The starting design is a 76-residue helical minibinder modelled against dihydrofolate reductase from Actinomycetota.

Target sequence: MKTVYYTASSLDGYIVDENQSLDWLTSRDITPDGPFGYEQFIETIGVLVMGASTYEWVVEHGDWSYDQPAWVLTHRPEIAAESHPMQVFSGDVAELHPELVAAAGGKDVWVVGGGDVAAQFVAADLIDEIIVSYAPCTLGVGSRVLPMRSEWVLDDCARNGDFVCARWKRPVLHT

Starting binder: MKTREELRKMSKQELIDLIIKMDKEVEKAGKLGKREIQRYLIKIGQALFREHPELFQEKDSEAYKIAMRSTRKLFF

This is the structural model for those sequences.
Amino acid sequence: MKTVYYTASSLDGYIVDENQSLDWLTSRDITPDGPFGYEQFIETIGVLVMGASTYEWVVEHGDWSYDQPAWVLTHRPEIAAESHPMQVFSGDVAELHPELVAAAGGKDVWVVGGGDVAAQFVAADLIDEIIVSYAPCTLGVGSRVLPMRSEWVLDDCARNGDFVCARWKRPVLHT
Amino acid sequence: MKTREELRKMSKQELIDLIIKMDKEVEKAGKLGKREIQRYLIKIGQALFREHPELFQEKDSEAYKIAMRSTRKLFF
Repeated sequence: MKTVYYTASSLDGYIVDENQSLDWLTSRDITPDGPFGYEQFIETIGVLVMGASTYEWVVEHGDWSYDQPAWVLTHRPEIAAESHPMQVFSGDVAELHPELVAAAGGKDVWVVGGGDVAAQFVAADLIDEIIVSYAPCTLGVGSRVLPMRSEWVLDDCARNGDFVCARWKRPVLHT
Repeated sequence: MKTREELRKMSKQELIDLIIKMDKEVEKAGKLGKREIQRYLIKIGQALFREHPELFQEKDSEAYKIAMRSTRKLFF
């Protein structure tokens, strides 16, 4: 069982552009059954956690398509919808993490995003792996994929269509 | 099913008609066929956004909605 940040980024480290758009991602070639693809990844996931901005984007731009339980980190519990299996939380992610592990039922926890939520989990030493698929562009501005200083060890990488995909693992503590 | 190269050569209207047709086929498909149709929807959506990027300005259209929800799932 692992806690994983799985996302896409521009080459220069942004997950959305200045207009909150995904046109730089959705026009690219990437296959869901290819290396680091979504189909294999989602099979390993028992629970989702995401920030309010990510949640609102998902519900605005498509159907809720996740079978897994989900938590949304927000101080606005009114964004909850009866049509999705989701719960709201505010507070320290270290307090939430045991509930996420229990809900995962022996599978992995997926930190969907955004970068600020992922940074909270990293700061609490809760992320085991980061998987990033890099699109063939730079954005210059936008929301950062992981807005903090941290260190990781490359585990594996591969090309998937137009993307360079990599898995990074938590380093061994050296004191 | 068409390859990415074949899809990129189709007209915008042909791609719109195709993505709408295939989205309806997901509803009819059994479990085994649904995954293959969903992969095809992704390819069609990618071709639409790549070759006809003005679709990003047509957010109320059925074609945009199908293409966006299909292709964004690759990422979240």

Every structure here is computed, so each effect on binding is a prediction and not a measurement.

The binder sits mainly on its third and fifth helices. Helix 3, helped by helix 1, presents arginines to the target's acidic D29, D33, E39 and E43. Helix 5 and the terminal residue supply much of the hydrophobic contact: binder F75 nestles among target A8, L25, I30 and F163, while binder F76 lies in a neighbouring patch around target W57. Each round mutates the parent, meaning the best design so far.

## Round 1: position 76

The mutation is F to Y at position 76. This terminal phenylalanine touches target L22, W57, V58 and W110, and its backbone hydrogen-bonds to target Y66.

The change is predicted to be neutral, and the parent stays. Tyrosine keeps the target L22 and Y66 contacts, meets V112, and hydrogen-bonds to T7 and, through its backbone, Y38. It gives up the rest of the old packing, so gains and losses may cancel.

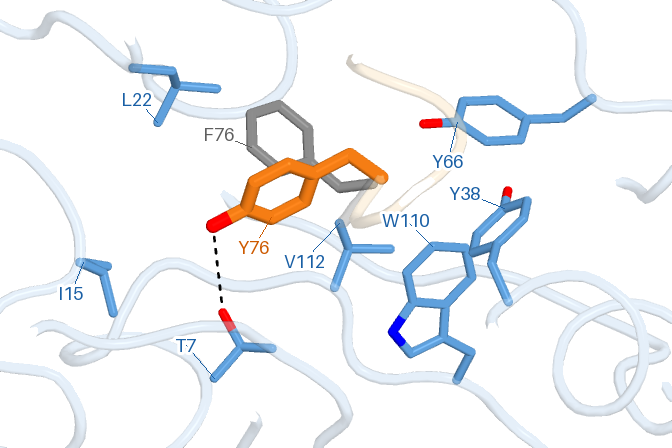
F to Y at position 76, with the old side chain in gray, the new one in orange, and target residues including T7, L22, Y38 and V112 in blue. In every panel, a dashed line is a polar contact in that particular model; some don't hold up in repeat predictions, and the text doesn't count them.

## Round 2: position 69

R to Y at position 69 replaces a helix 5 arginine that only grazes the target's H61, G62 and D63.

The variant ranks lower and is dropped. Tyrosine finds no lasting partner, and binder R4 loses its hold on target D29 and I30, although binder Q46 and Y64 gain contacts with target S27 and D23, respectively. Removing a positive charge near target D63 may contribute to the decline.

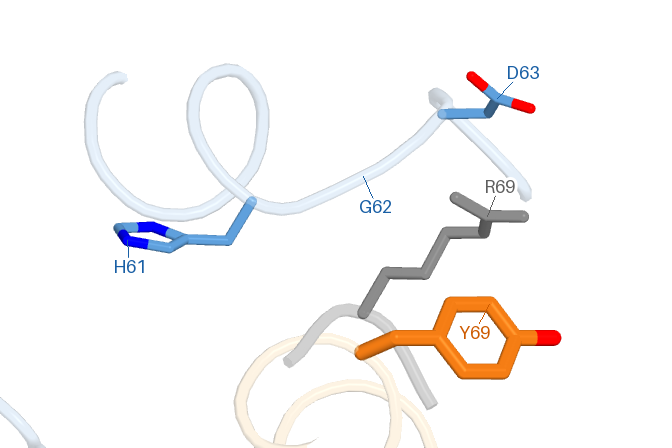
R to Y at position 69, shown with target H61, G62 and D63.

## Round 3: positions 68 and 76

This round combines M to L at position 68 with F to L at position 76. The helix 5 methionine rests against target T26 and W57, and the phenylalanine against target L22, W57, V58 and W110.

The modelled interface improves, and both mutations carry forward. Binder L68 now touches target H61, while binder L76 retains target W57 and V58 and the backbone hydrogen bond to Y66. Leucines may fit more comfortably around target W57, but the contacts do not clearly explain the gain, and neither mutation can be credited alone.

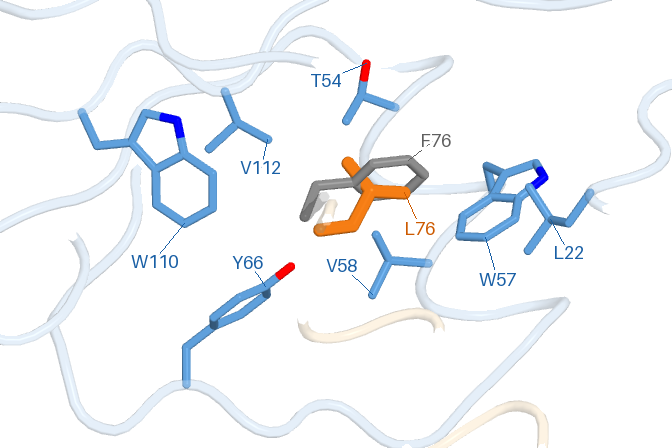
F to L at position 76, among target residues including L22, W57, V58, Y66 and W110.

## Round 4: position 74

L to A at position 74 shortens a helix 5 side chain that leans on target loop residues I30 and P32.

The ranking is essentially unchanged, so leucine remains. Alanine only brushes target Y6, I30 and Y38, and binder L76 trades target V58 for W110. The bulk at position 74 appears dispensable in this parent.

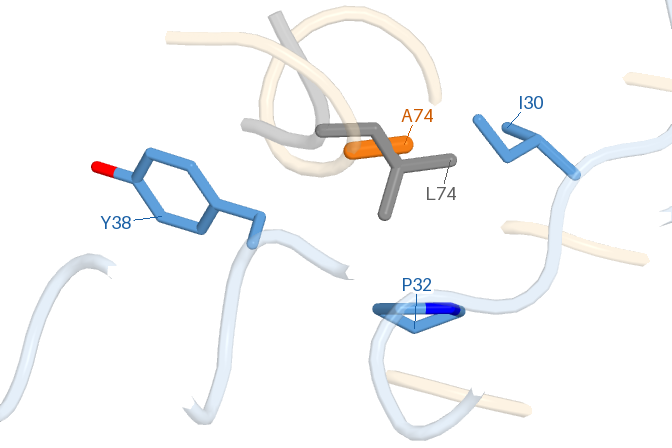
L to A at position 74, beside target I30, P32 and Y38.

## Round 5: position 8

In helix 1, R to L at position 8 replaces an arginine that forms a salt bridge with target D29.

The predicted effect is neutral, and the mutation is not kept. Leucine makes no stable contact, and binder R4 and R50 also lose their bridges to target D29. Meanwhile binder L74 reaches target T31, and binder L76 loses target V58 but gains a backbone hydrogen bond to Y38. These shifts may compensate, or the bridges may contribute little.

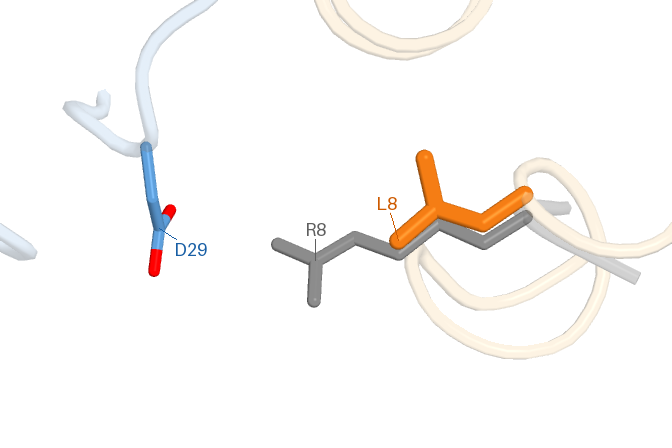
R to L at position 8, shown with target D29.

## Round 6: position 75

The mutation is F to S at position 75, whose ring extends from helix 5 to target A8, L25, I30 and F163.

The modelled interface deteriorates sharply, and the parent is retained. The variant cannot be placed reliably on the target, so its contacts are unknown. A small polar side chain probably leaves this hydrophobic pocket unfilled, depriving the binder of an anchor.

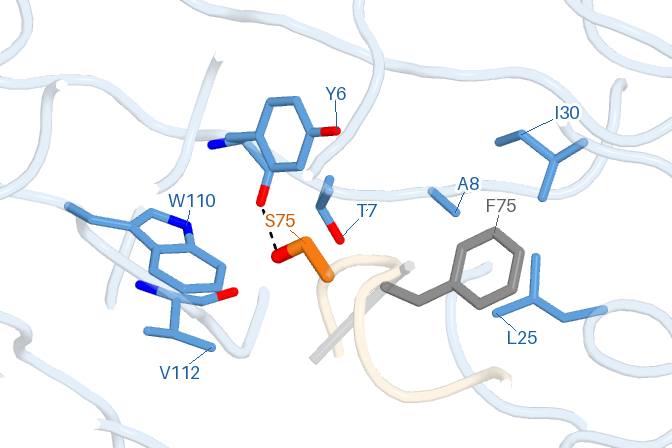
F to S at position 75, with target residues including A8, L25 and I30.

## Round 7: position 72

R to M at position 72 changes a helix 5 arginine that lies against target W57 and hydrogen-bonds to the backbone of target D63.

This variant ranks higher and becomes the parent. Methionine gives up the hydrogen bond but contacts target L22, L25 and T26 as well as W57. A flexible, uncharged side chain likely suits this largely nonpolar patch. Nearby, binder R69 gains target G62, binder L74 gains target T31, and binder L76 exchanges its contact with target V58 for a backbone hydrogen bond to Y38.

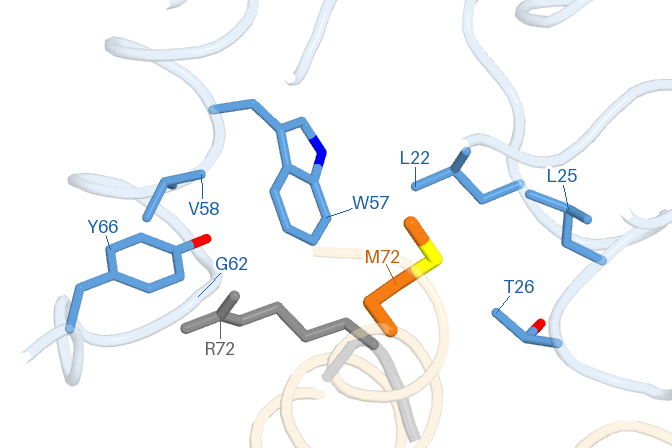
R to M at position 72, among target residues including L22, L25, T26 and W57.

## Round 8: position 56

In helix 4, F to I at position 56 replaces a ring that touches target L22 and D23.

The variant ranks about level with the parent, which stays. Isoleucine has no persistent target contact, suggesting that the ring's contacts add little.

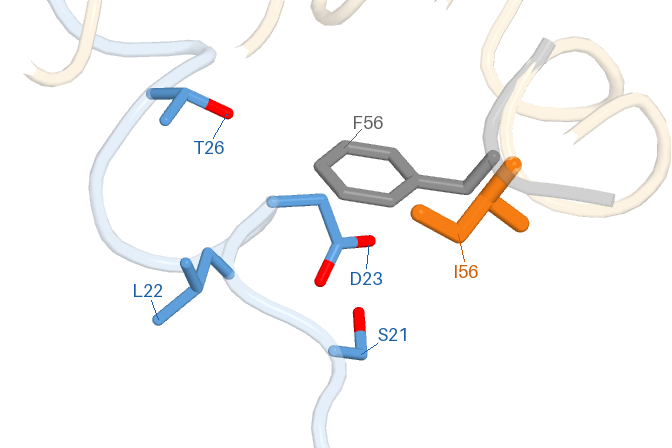
F to I at position 56, shown with target S21, L22, D23 and T26.

## Round 9: position 69

The mutation is R to L at position 69, where the arginine now rests against target G62 and D63.

It is predicted to be deleterious and is discarded. Leucine keeps target G62 but loses D63. Since tyrosine also ranks lower here, a long, positively charged side chain seems better matched to this acidic loop than an uncharged one.

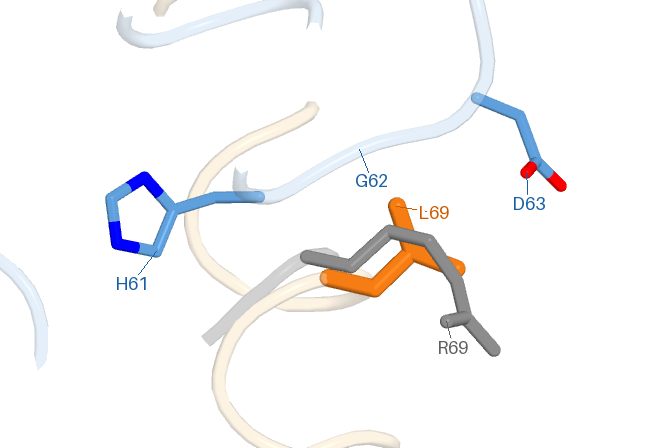
R to L at position 69, beside target H61, G62 and D63.

## Round 10: position 74

L to A at position 74 is now made in the parent carrying M72. Here the leucine contacts target I30, T31 and P32.

The mutation is predicted to be beneficial and is kept. Alanine again only skims target Y6, I30 and Y38, but binder R4 gains a hydrogen bond to the backbone of target I30, and binder L76 reaches target W110. Less bulk may let the binder settle more favorably. This parent differs from that of round 4 only at position 72, so the benefit appears to depend on the methionine.

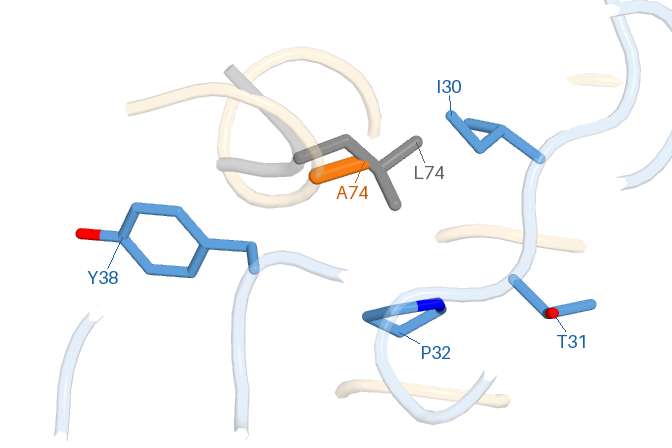
L to A at position 74, shown with target I30, T31, P32 and Y38.

## Round 11: position 43

K to M at position 43 alters a helix 3 lysine with no consistent partner on the target.

The ranking holds steady, and lysine is retained. Methionine does not engage the target either, which probably explains the indifference.

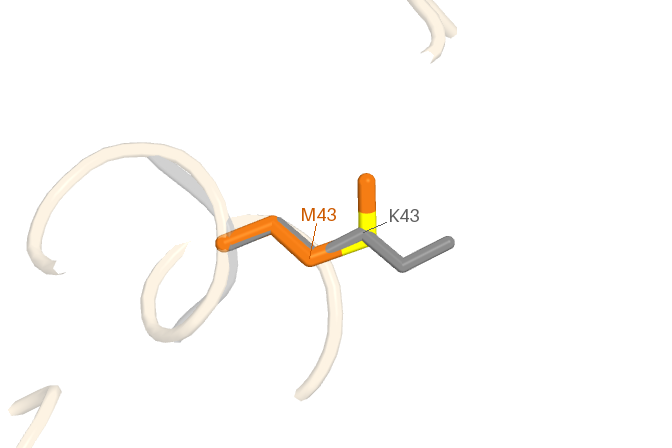
K to M at position 43, with no target residue near enough to be drawn.

## Round 12: position 50

Also in helix 3, R to K at position 50 replaces an arginine that touches target S27 and forms salt bridges with target D29 and D162.

The swap is predicted to be neutral, leaving the parent in place. Lysine keeps the target S27 contact without the bridges. A positive charge in the vicinity may be enough, though no uncharged variant tests this.

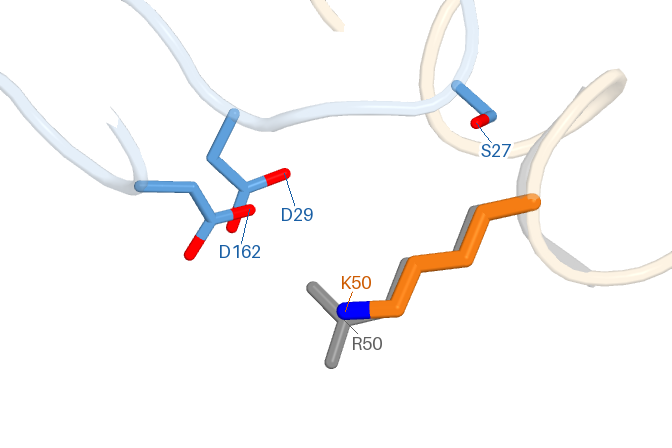
R to K at position 50, beside target S27, D29 and D162.

## Round 13: position 26

V to K at position 26 changes a helix 2 valine that makes no sustained contact with the target.

The modelled interface improves, and this design becomes the parent. Lysine forms a salt bridge with target D63. Binder K73 also comes against that aspartate and hydrogen-bonds to its backbone, while binder R39 gains target P32. Lysine's length and charge likely let helix 2 engage an acidic loop beyond valine's reach.

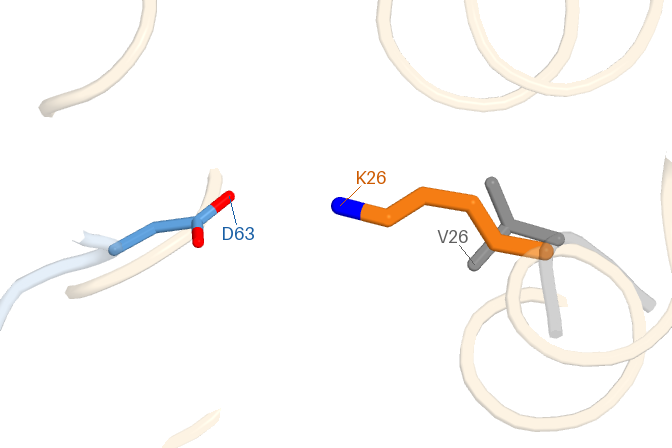
V to K at position 26, shown with target D63.

## Round 14: position 75

F to V at position 75 puts a branched hydrophobic side chain where the ring contacts target A8, L25, I30 and F163.

The design ranks lower, so phenylalanine stays. Valine reaches only target A8. Binder R39 and Q46 lose their packing against target P32 and D29, respectively, though binder L76 regains target V58. Taken with the serine result, this suggests that the pocket needs size as well as hydrophobicity.

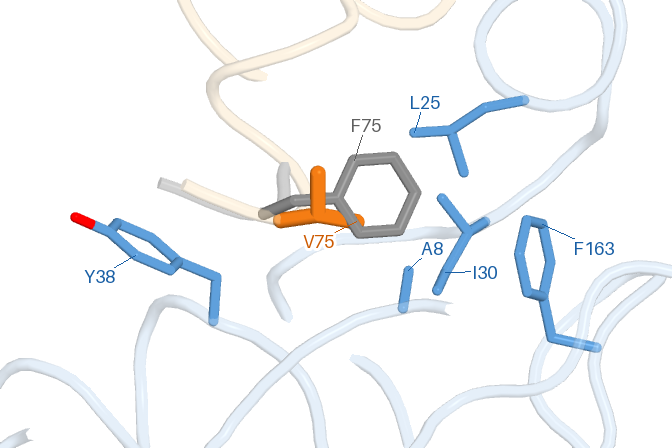
F to V at position 75, among target A8, L25, I30, Y38 and F163.

## Round 15: position 56

The mutation is F to M at position 56, where the ring still lies against target L22 and D23.

The modelled interface neither improves nor deteriorates, and the parent is kept. Methionine preserves those contacts, yet isoleucine loses them with the same outcome, so this position seems tolerant.

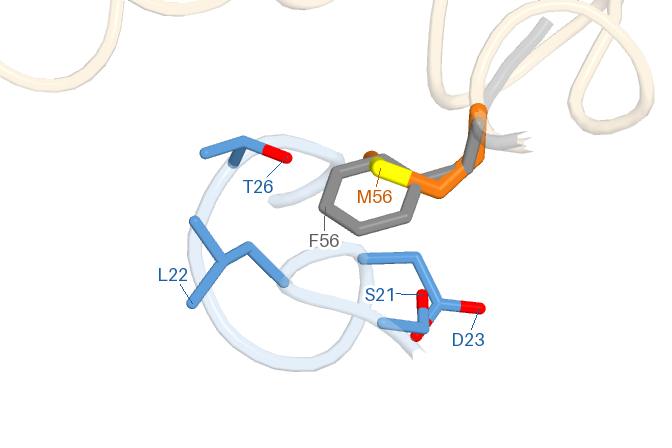
F to M at position 56, beside target S21, L22, D23 and T26.

## The best design and what the target favors

The best design comes from round 13. It ranks far higher than the start, and its interface is predicted with confidence. It carries V to K at position 26, M to L at 68, R to M at 72, L to A at 74 and F to L at 76.

Final binder: MKTREELRKMSKQELIDLIIKMDKEKEKAGKLGKREIQRYLIKIGQALFREHPELFQEKDSEAYKIALRSTMKAFL

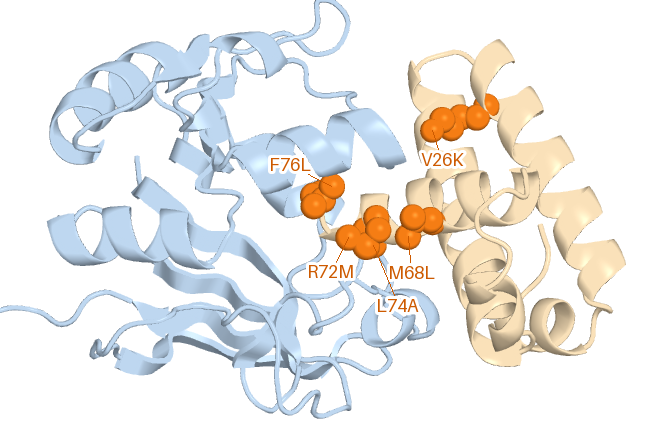
The final complex, with the target in pale blue, the binder in pale orange and the side chains that differ from the start as orange spheres.

The predictions favor a hydrophobic face on helix 5, anchored by a large ring at binder position 75. Around target W57 they prefer methionine to arginine at binder position 72, along with leucines at 68 and 76, which are supported only as a pair. Once binder M72 is present, a small alanine is favored at 74.

Around this face, the predictions favor long, positive side chains at binder positions 26 and 69, near target D63. The arginines of helices 1 and 3 complement the target's other acidic residues, although the bridges from binder positions 8 and 50 appear individually dispensable. Binder positions 43 and 56 tolerate the substitutions tried. The changes to avoid, on these predictions, are shrinking binder F75, especially to a small polar residue, and replacing binder R69 with an uncharged aromatic or aliphatic side chain.